Antibody side chains at an acylphosphatase interface

The target is a bacterial acylphosphatase, an enzyme that hydrolyses acyl phosphates.

Target sequence: MRQSAGQPADAAGGGGAAGRSRTVRAVVSGRVQGVGFRYFCQQEASALGLVGSVSNLDDGTVEVLAQGPSDDVSRLIAWLYRGPRWAEVDDVLVEERAPGCLSGTTFEVAR

The binder is an antibody Fv with a heavy chain (HC) and a light chain (LC).

Starting design: VH: QVQLVQSGAEVKKPGSSVKVSCKASGYSSTLRGVSWVRQAPGQGLEWIGGINTRKDETNYNAKFQGRVTITVDKSTTTAYMELSSLRSEDTAVYFCARNGFKDGKVAMDVWGQGTTVTVSS VL: DIQMTQSPSSLSASVGDRVTITCKASQSVLNFLAWYQQKPGKAPKFLIYAASNLHSGVPDRFSGSGSGTDFTLTISSLQPEDFATYFCQQYFLDVDTFGQGTKLEIK

In silico complex, binder last:
Amino acid sequence: MRQSAGQPADAAGGGGAAGRSRTVRAVVSGRVQGVGFRYFCQQEASALGLVGSVSNLDDGTVEVLAQGPSDDVSRLIAWLYRGPRWAEVDDVLVEERAPGCLSGTTFEVAR
Amino acid sequence: QVQLVQSGAEVKKPGSSVKVSCKASGYSSTLRGVSWVRQAPGQGLEWIGGINTRKDETNYNAKFQGRVTITVDKSTTTAYMELSSLRSEDTAVYFCARNGFKDGKVAMDVWGQGTTVTVSS
Amino acid sequence: DIQMTQSPSSLSASVGDRVTITCKASQSVLNFLAWYQQKPGKAPKFLIYAASNLHSGVPDRFSGSGSGTDFTLTISSLQPEDFATYFCQQYFLDVDTFGQGTKLEIK
Repeated sequence: MRQSAGQPADAAGGGGAAGRSRTVRAVVSGRVQGVGFRYFCQQEASALGLVGSVSNLDDGTVEVLAQGPSDDVSRLIAWLYRGPRWAEVDDVLVEERAPGCLSGTTFEVAR
Repeated sequence: QVQLVQSGAEVKKPGSSVKVSCKASGYSSTLRGVSWVRQAPGQGLEWIGGINTRKDETNYNAKFQGRVTITVDKSTTTAYMELSSLRSEDTAVYFCARNGFKDGKVAMDVWGQGTTVTVSS
Repeated sequence: DIQMTQSPSSLSASVGDRVTITCKASQSVLNFLAWYQQKPGKAPKFLIYAASNLHSGVPDRFSGSGSGTDFTLTISSLQPEDFATYFCQQYFLDVDTFGQGTKLEIK
């Protein structure tokens, strides 16, 4: 089907509106491990209806893969800049990925 | 290591205010997080509130909300707790403590010596 | 707020005894639980963070365990200098709360 086919706004993925599907990889740096970051990230992302994962990386950063309506992904990114009470976030490096490229149905703590 | 040195004992009348200082000194004297805890005579520890200085966020025990202000002067590495509208029940030893930390520890790891505040008519 | 309840409120024990103090949270605090020791007239002393990790310089006879709502501080062989009041404290949410304390008396 052409560009415009099948657009439910926020839920259906693909295509042109602010609610269209967006997929990001975000790498969060700072004092972000050992502070409950993954637990609270999962809570925030699940409340927003996003799919993806959050992981601790060996270099001390937290990796977030998030997919869903563009506005909700943006809300999660905004939360990542603040983090939970004891986190001190230095930076959030966001990379756009192909919309819809994550296949899961939930948001999970991966490691 | 870090030491926290508090201001001296105070005797106050009901209805007045007190401002207790807590100065950090030593290696790594930056105050990233500071909590205030009090202990009335013969009683346990009561958390008053705290500040995350990097996020500039304060959190208070609801019991003290509206009467307490916690601040940090980064240039002097000194934390302050001001408690207003004092009453006799506010008679206690007031402690400051640093939140965190090395190696991801987030607890009250260094404590000041305490400041006795006595409220009496 | 999360209520922290310690048991017992006080106990007497002899030098060499194994002592166990418990702390129960009214809701899960994961492992965001600390233990403190306080001697009369002194500031509290930090013992354990994250439920089970000993702070630097704390003797090996101290240990902590538990997660969620139920936590334990254990002194494996009580020494005379361990006479004190012990407090648990949760630091999970935006406000901290302490347990009411457990007074450990030698004898």

The site on the target spans a loop containing Arg31, Gly34, Val35 and Gly36, the helical residues Tyr39, Phe40 and Arg82, and a second loop from Gly83 to Glu88. Binder residues always carry HC or LC, and residues without a chain label belong to the target. Numbering is sequential along each chain and follows no antibody scheme.

All structures and outcomes here are computed from models of the interface, not measured. Each round tests an edit against the current lead, which at first is the starting design.

Round 1. HC Phe101, in CDR-H3, rests against the target's Arg31. What does HC Phe101Arg do?

Prediction: Binding is essentially unchanged in silico, and the edit is not kept. The arginine hydrogen-bonds to Arg31 through its backbone, which may make up for the lost ring contact.

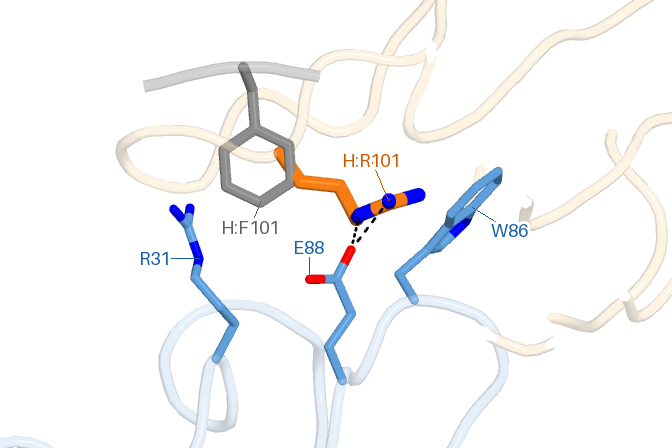
HC Phe101Arg beside Arg31, Trp86 and Glu88, with the old side chain gray, the new one orange and target residues blue. Throughout, dashed lines are the polar contacts of just the one model drawn; the discussion ignores those that don't recur across predictions.

Round 2. The backbone of LC Asp94, in CDR-L3, hydrogen-bonds to Arg85. How does the neutral replacement LC Asp94Gln fare?

Prediction: It scores about level with the current lead, which stays. Glutamine only grazes Arg85, suggesting that neither the charge nor the hydrogen bond at this position contributes much.

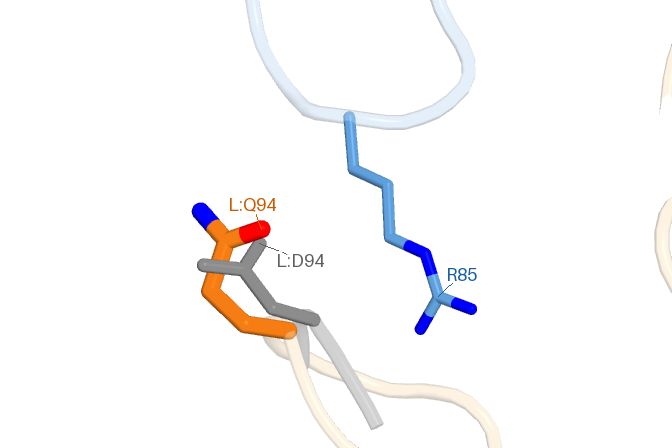
LC Asp94Gln next to the target's Arg85.

Round 3. LC Asp96, also in CDR-L3, forms a salt bridge with Arg85. What follows from LC Asp96Phe?

Prediction: The variant is expected to be a far weaker binder and is dropped. It cannot be placed reliably on the target. A phenyl ring offers arginine no countercharge, so the missing salt bridge is a likely cause, perhaps compounded by the added bulk.

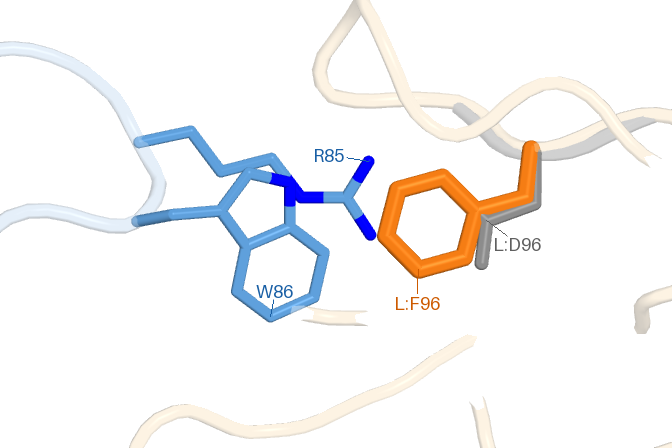
LC Asp96Phe laid onto the earlier design's pose, with the target's Arg85 and Trp86.

Round 4. In CDR-H2, HC Arg54 lies against Glu88 and forms salt bridges with Glu88 and Asp90. How does HC Arg54His compare?

Prediction: Predicted binding hardly moves, and arginine is retained. Histidine keeps the packing against Glu88 without either salt bridge. Those charge pairs may gain little over the interactions the same groups could make with water.

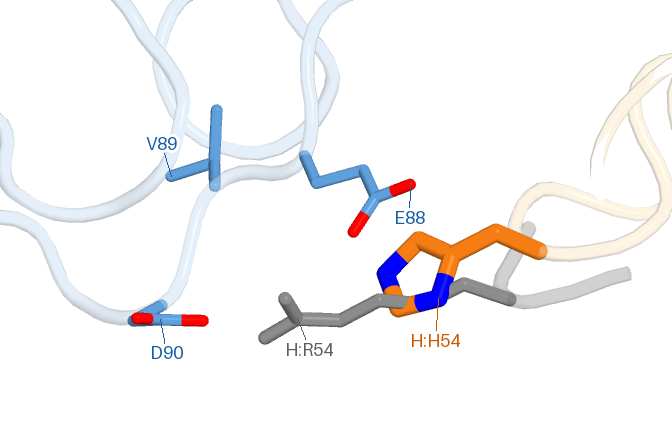
HC Arg54His with the target's Glu88, Val89 and Asp90.

Round 5. LC Val95, in CDR-L3, makes only glancing contact with Arg85. What comes of the larger side chain in LC Val95Tyr?

Prediction: The two designs score alike, so the current lead stands. Tyrosine has just as little contact with Arg85, and its extra size apparently finds no use.

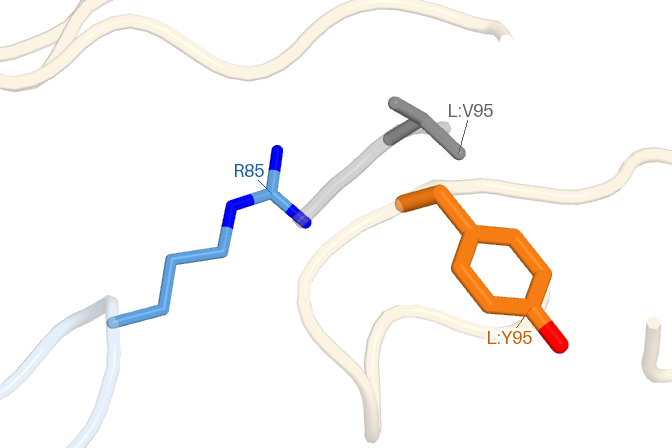
LC Val95Tyr near the target's Arg85.

Round 6. LC Leu93, in CDR-L3, hydrogen-bonds to Arg85 through its backbone. What happens when LC Leu93Glu adds a negative charge?

Prediction: The edit is neutral in silico and is set aside. The backbone bond persists, as it does not need a particular side chain, and the glutamate forms no salt bridge with the target.

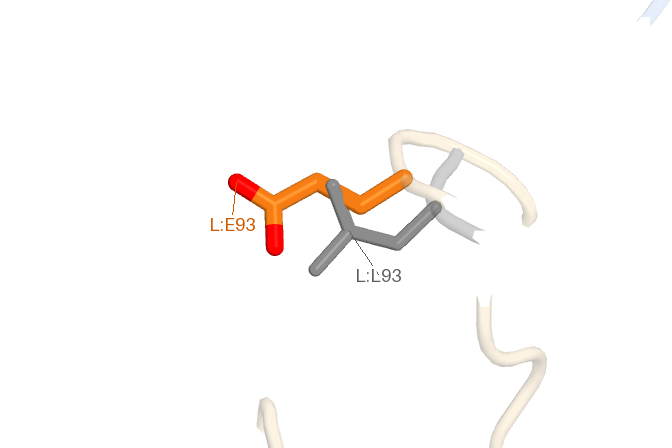
LC Leu93Glu, with no target residue close enough to be drawn.

Round 7. LC Phe92, in CDR-L3, sits against Tyr39 and Phe40 on the target's helix. What is the effect of LC Phe92Leu?

Prediction: The variant outperforms the starting design in silico and becomes the current lead. Leucine touches the same two rings, so the contacts alone do not explain the gain. A smaller, branched hydrophobic group may fit against them with less strain.

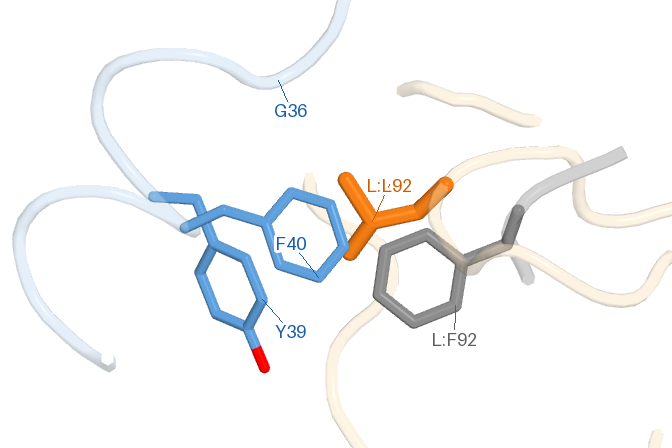
LC Phe92Leu with the target's Gly36, Tyr39 and Phe40.

Round 8. HC Asn52, in CDR-H2, hydrogen-bonds to the backbone of Arg85 and touches Trp86. Where does HC Asn52Val leave the design?

Prediction: Predicted binding is much the same, and asparagine stays. Valine packs against Arg85 and Trp86, while HC Lys55 picks up a hydrogen bond to the Arg85 backbone. Together these may offset the bond that valine's side chain cannot make.

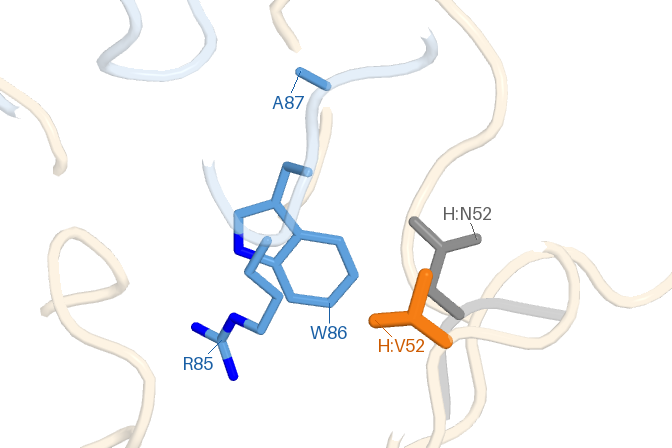
HC Asn52Val beside the target's Arg85, Trp86 and Ala87.

Round 9. LC Leu30, in CDR-L1, leans on Tyr39. How does the aromatic replacement LC Leu30Phe perform?

Prediction: It scores far below the current lead and is discarded. No trustworthy model of the complex emerges, so its contacts are unknown. Possibly a rigid ring is harder to accommodate beside Tyr39 than leucine is.

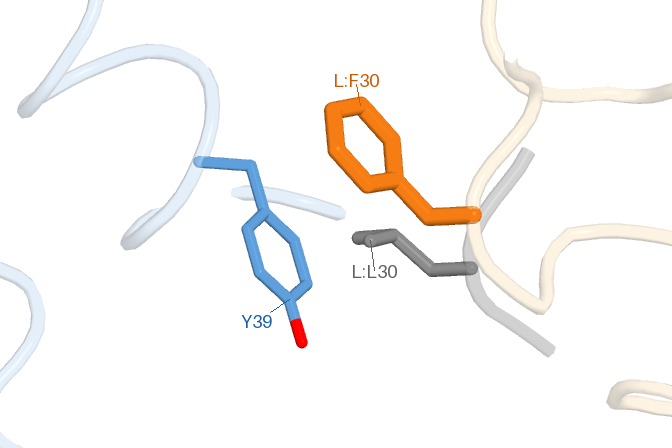
LC Leu30Phe and the target's Tyr39.

Round 10. HC Lys55, in CDR-H2, hydrogen-bonds to the target backbone at Arg82, Gly83, Pro84 and Ala87. What does HC Lys55Asn bring?

Prediction: The edit is predicted to destabilize the complex severely, so lysine remains. The variant's binding geometry is uncertain. Lysine's long chain can present a charged amine to several backbone carbonyls at once, a job for which neutral asparagine is probably too short.

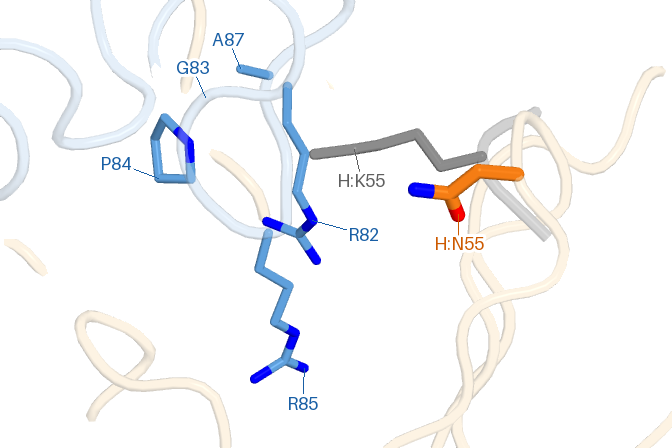
HC Lys55Asn with the target's Arg82, Gly83, Pro84, Arg85 and Ala87.

Round 11. LC Leu30 contacts Tyr39 with a purely aliphatic side chain. How does LC Leu30Tyr, with its ring and hydroxyl, compare?

Prediction: Predicted binding is weaker, and the edit is rejected. Tyrosine still meets Tyr39, but LC Leu92 loses its contact with Phe40. Both aromatic replacements therefore trail leucine, which suggests that a ring here disturbs the fit along the helix.

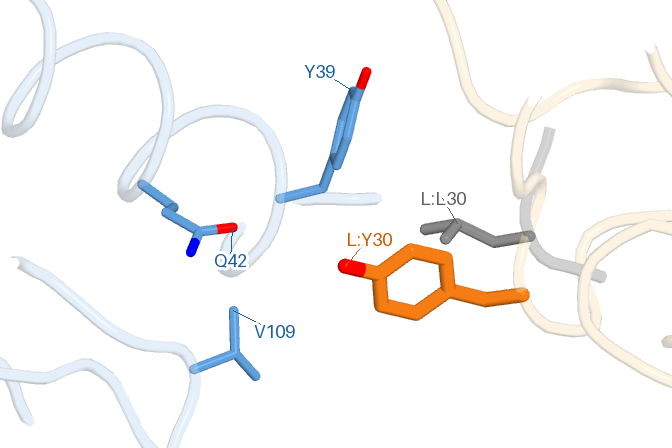
LC Leu30Tyr near the target's Tyr39, Gln42 and Val109.

Round 12. LC Leu92 lies against Tyr39 and Phe40. What results from LC Leu92Arg?

Prediction: The variant underperforms by a wide margin in silico, and leucine is kept. Its position on the target cannot be assigned with confidence. Although arginine can stack on aromatic rings, its length and the cost of burying its charge probably count against it here.

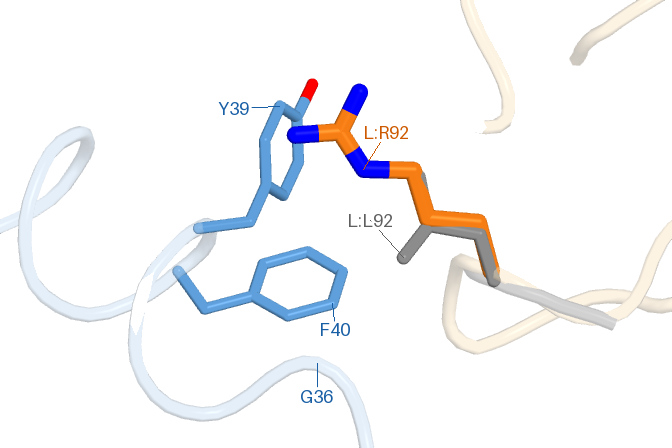
LC Leu92Arg laid onto the earlier design's pose, with the target's Gly36, Tyr39 and Phe40.

Round 13. HC Asn59, in CDR-H2, touches Arg85. What changes when HC Asn59Gln lengthens the side chain by one carbon?

Prediction: The variant scores on a par with the current lead and is not adopted. Glutamine maintains the Arg85 contact, so either amide seems to serve. Elsewhere, LC Leu93 loses a contact with Phe40 at no evident cost.

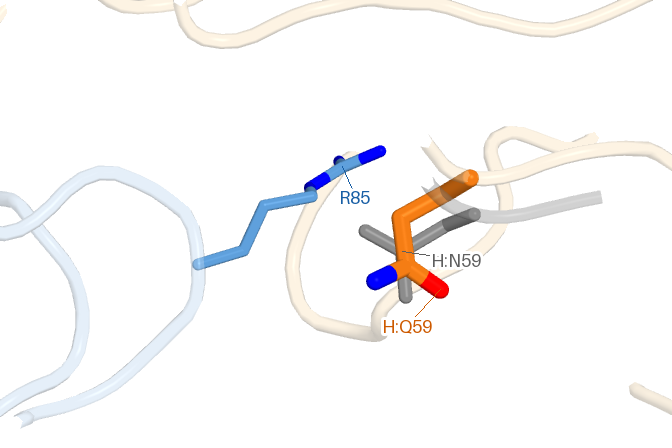
HC Asn59Gln beside the target's Arg85.

Round 14. LC Phe32, in CDR-L1, covers Gly34, Val35 and Gly36. How does the design respond to LC Phe32Thr?

Prediction: Predicted binding is much weaker, so phenylalanine stays. The modelling yields no dependable arrangement of the complex. Glycines leave the target's backbone open to a broad, flat ring, and small, polar threonine probably cannot cover the same surface.

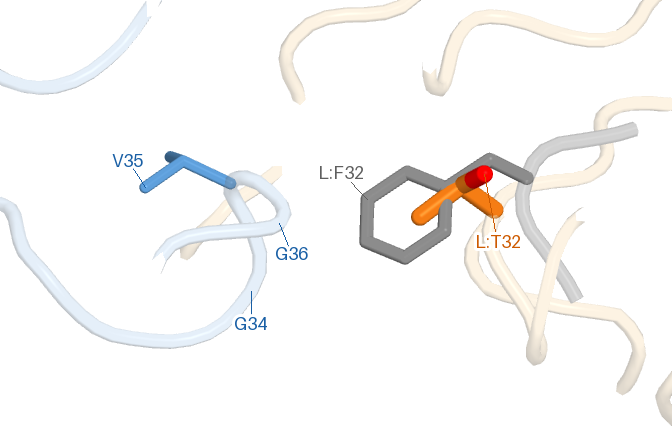
LC Phe32Thr with the target's Gly34, Val35 and Gly36.

Round 15. HC Val106, in CDR-H3, packs against Trp86. What is the consequence of HC Val106Phe?

Prediction: The edit is predicted to stabilize the complex and joins LC Phe92Leu in the current lead. The ring reaches Arg31 and Val35 as well as Trp86. Backbone hydrogen bonds appear from HC Phe101 to Arg31 and from LC Tyr91 to Trp86, while HC Asn52 loses touch with Trp86. Phenylalanine likely fills space between the two target loops that valine leaves empty.

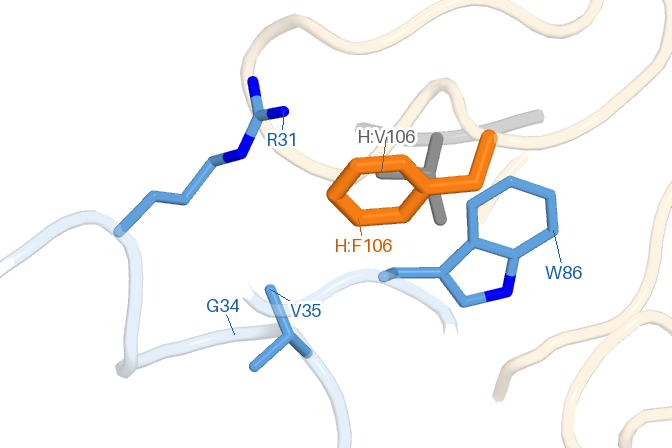
HC Val106Phe among the target's Arg31, Gly34, Val35 and Trp86.

Round 16. HC Phe106 now contacts Arg31, Val35 and Trp86. What does a different ring, in HC Phe106His, do?

Prediction: The variant is expected to be a weaker binder and is not carried forward. Histidine holds on to Val35 and Trp86 but loses Arg31, and the bond from LC Tyr91 to Trp86 disappears. The smaller, more polar ring seems to fill this space less well.

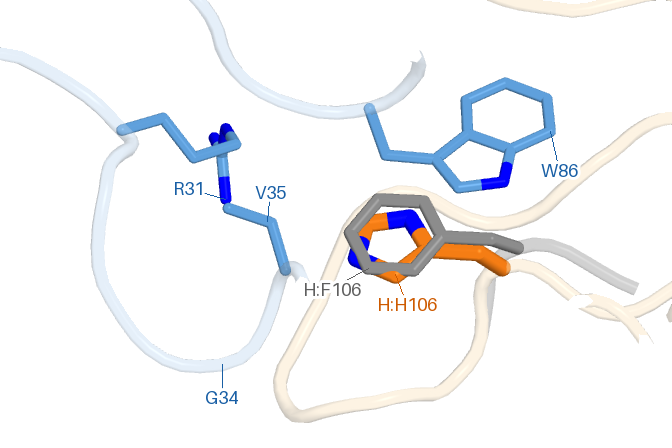
HC Phe106His among the target's Arg31, Gly34, Val35 and Trp86.

Round 17. In the current lead, LC Leu93 touches Phe40 and makes its backbone hydrogen bond to Arg85. How does LC Leu93Tyr fare?

Prediction: It scores above the current lead and replaces it. Tyrosine preserves both interactions and adds packing and a hydrogen bond with Tyr39. Its ring and hydroxyl plausibly engage the helix in a way that neither leucine nor glutamate does.

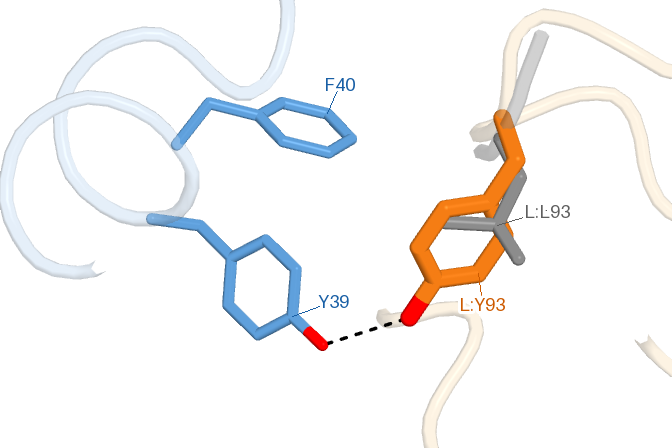
LC Leu93Tyr with the target's Tyr39 and Phe40.

The best design overall combines LC Phe92Leu, HC Val106Phe and LC Leu93Tyr. It is expected to be a far stronger binder than the starting design, and its interface is modelled with confidence.

Final design: VH: QVQLVQSGAEVKKPGSSVKVSCKASGYSSTLRGVSWVRQAPGQGLEWIGGINTRKDETNYNAKFQGRVTITVDKSTTTAYMELSSLRSEDTAVYFCARNGFKDGKFAMDVWGQGTTVTVSS VL: DIQMTQSPSSLSASVGDRVTITCKASQSVLNFLAWYQQKPGKAPKFLIYAASNLHSGVPDRFSGSGSGTDFTLTISSLQPEDFATYFCQQYLYDVDTFGQGTKLEIK

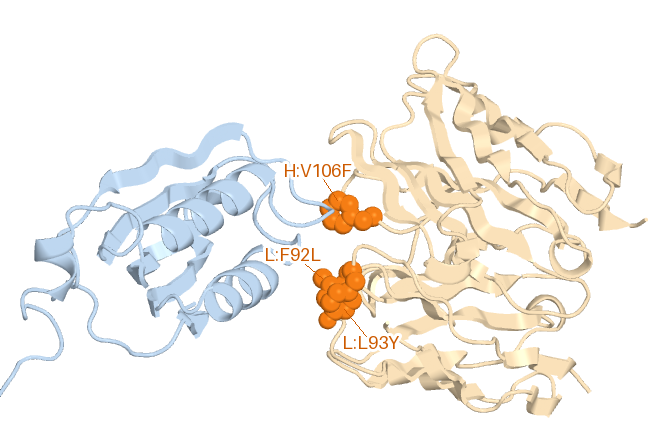
The whole final complex, with the target pale blue, the binder pale orange and the side chains that differ from the start as orange spheres.

Against this target, the predictions favor well-fitted hydrophobic side chains supported by specific charged anchors. At the helix bearing Tyr39 and Phe40, they prefer leucine at LC 30 and LC 92, with a tyrosine at LC 93 that both packs and hydrogen-bonds. Around Val35 and Trp86, they prefer phenylalanine at LC 32 and HC 106. The anchors are LC Asp96, paired with Arg85, and HC Lys55, which reaches the backbone at Arg82 and Pro84.

The replacements tried at HC 52, HC 54, HC 59, HC 101, LC 94 and LC 95 leave predicted binding about the same, so a modelled contact, even a salt bridge, need not be essential. The predictions argue against removing either anchor, placing a ring at LC 30, using arginine or phenylalanine at LC 92, or putting smaller side chains in place of the phenylalanines at LC 32 and HC 106.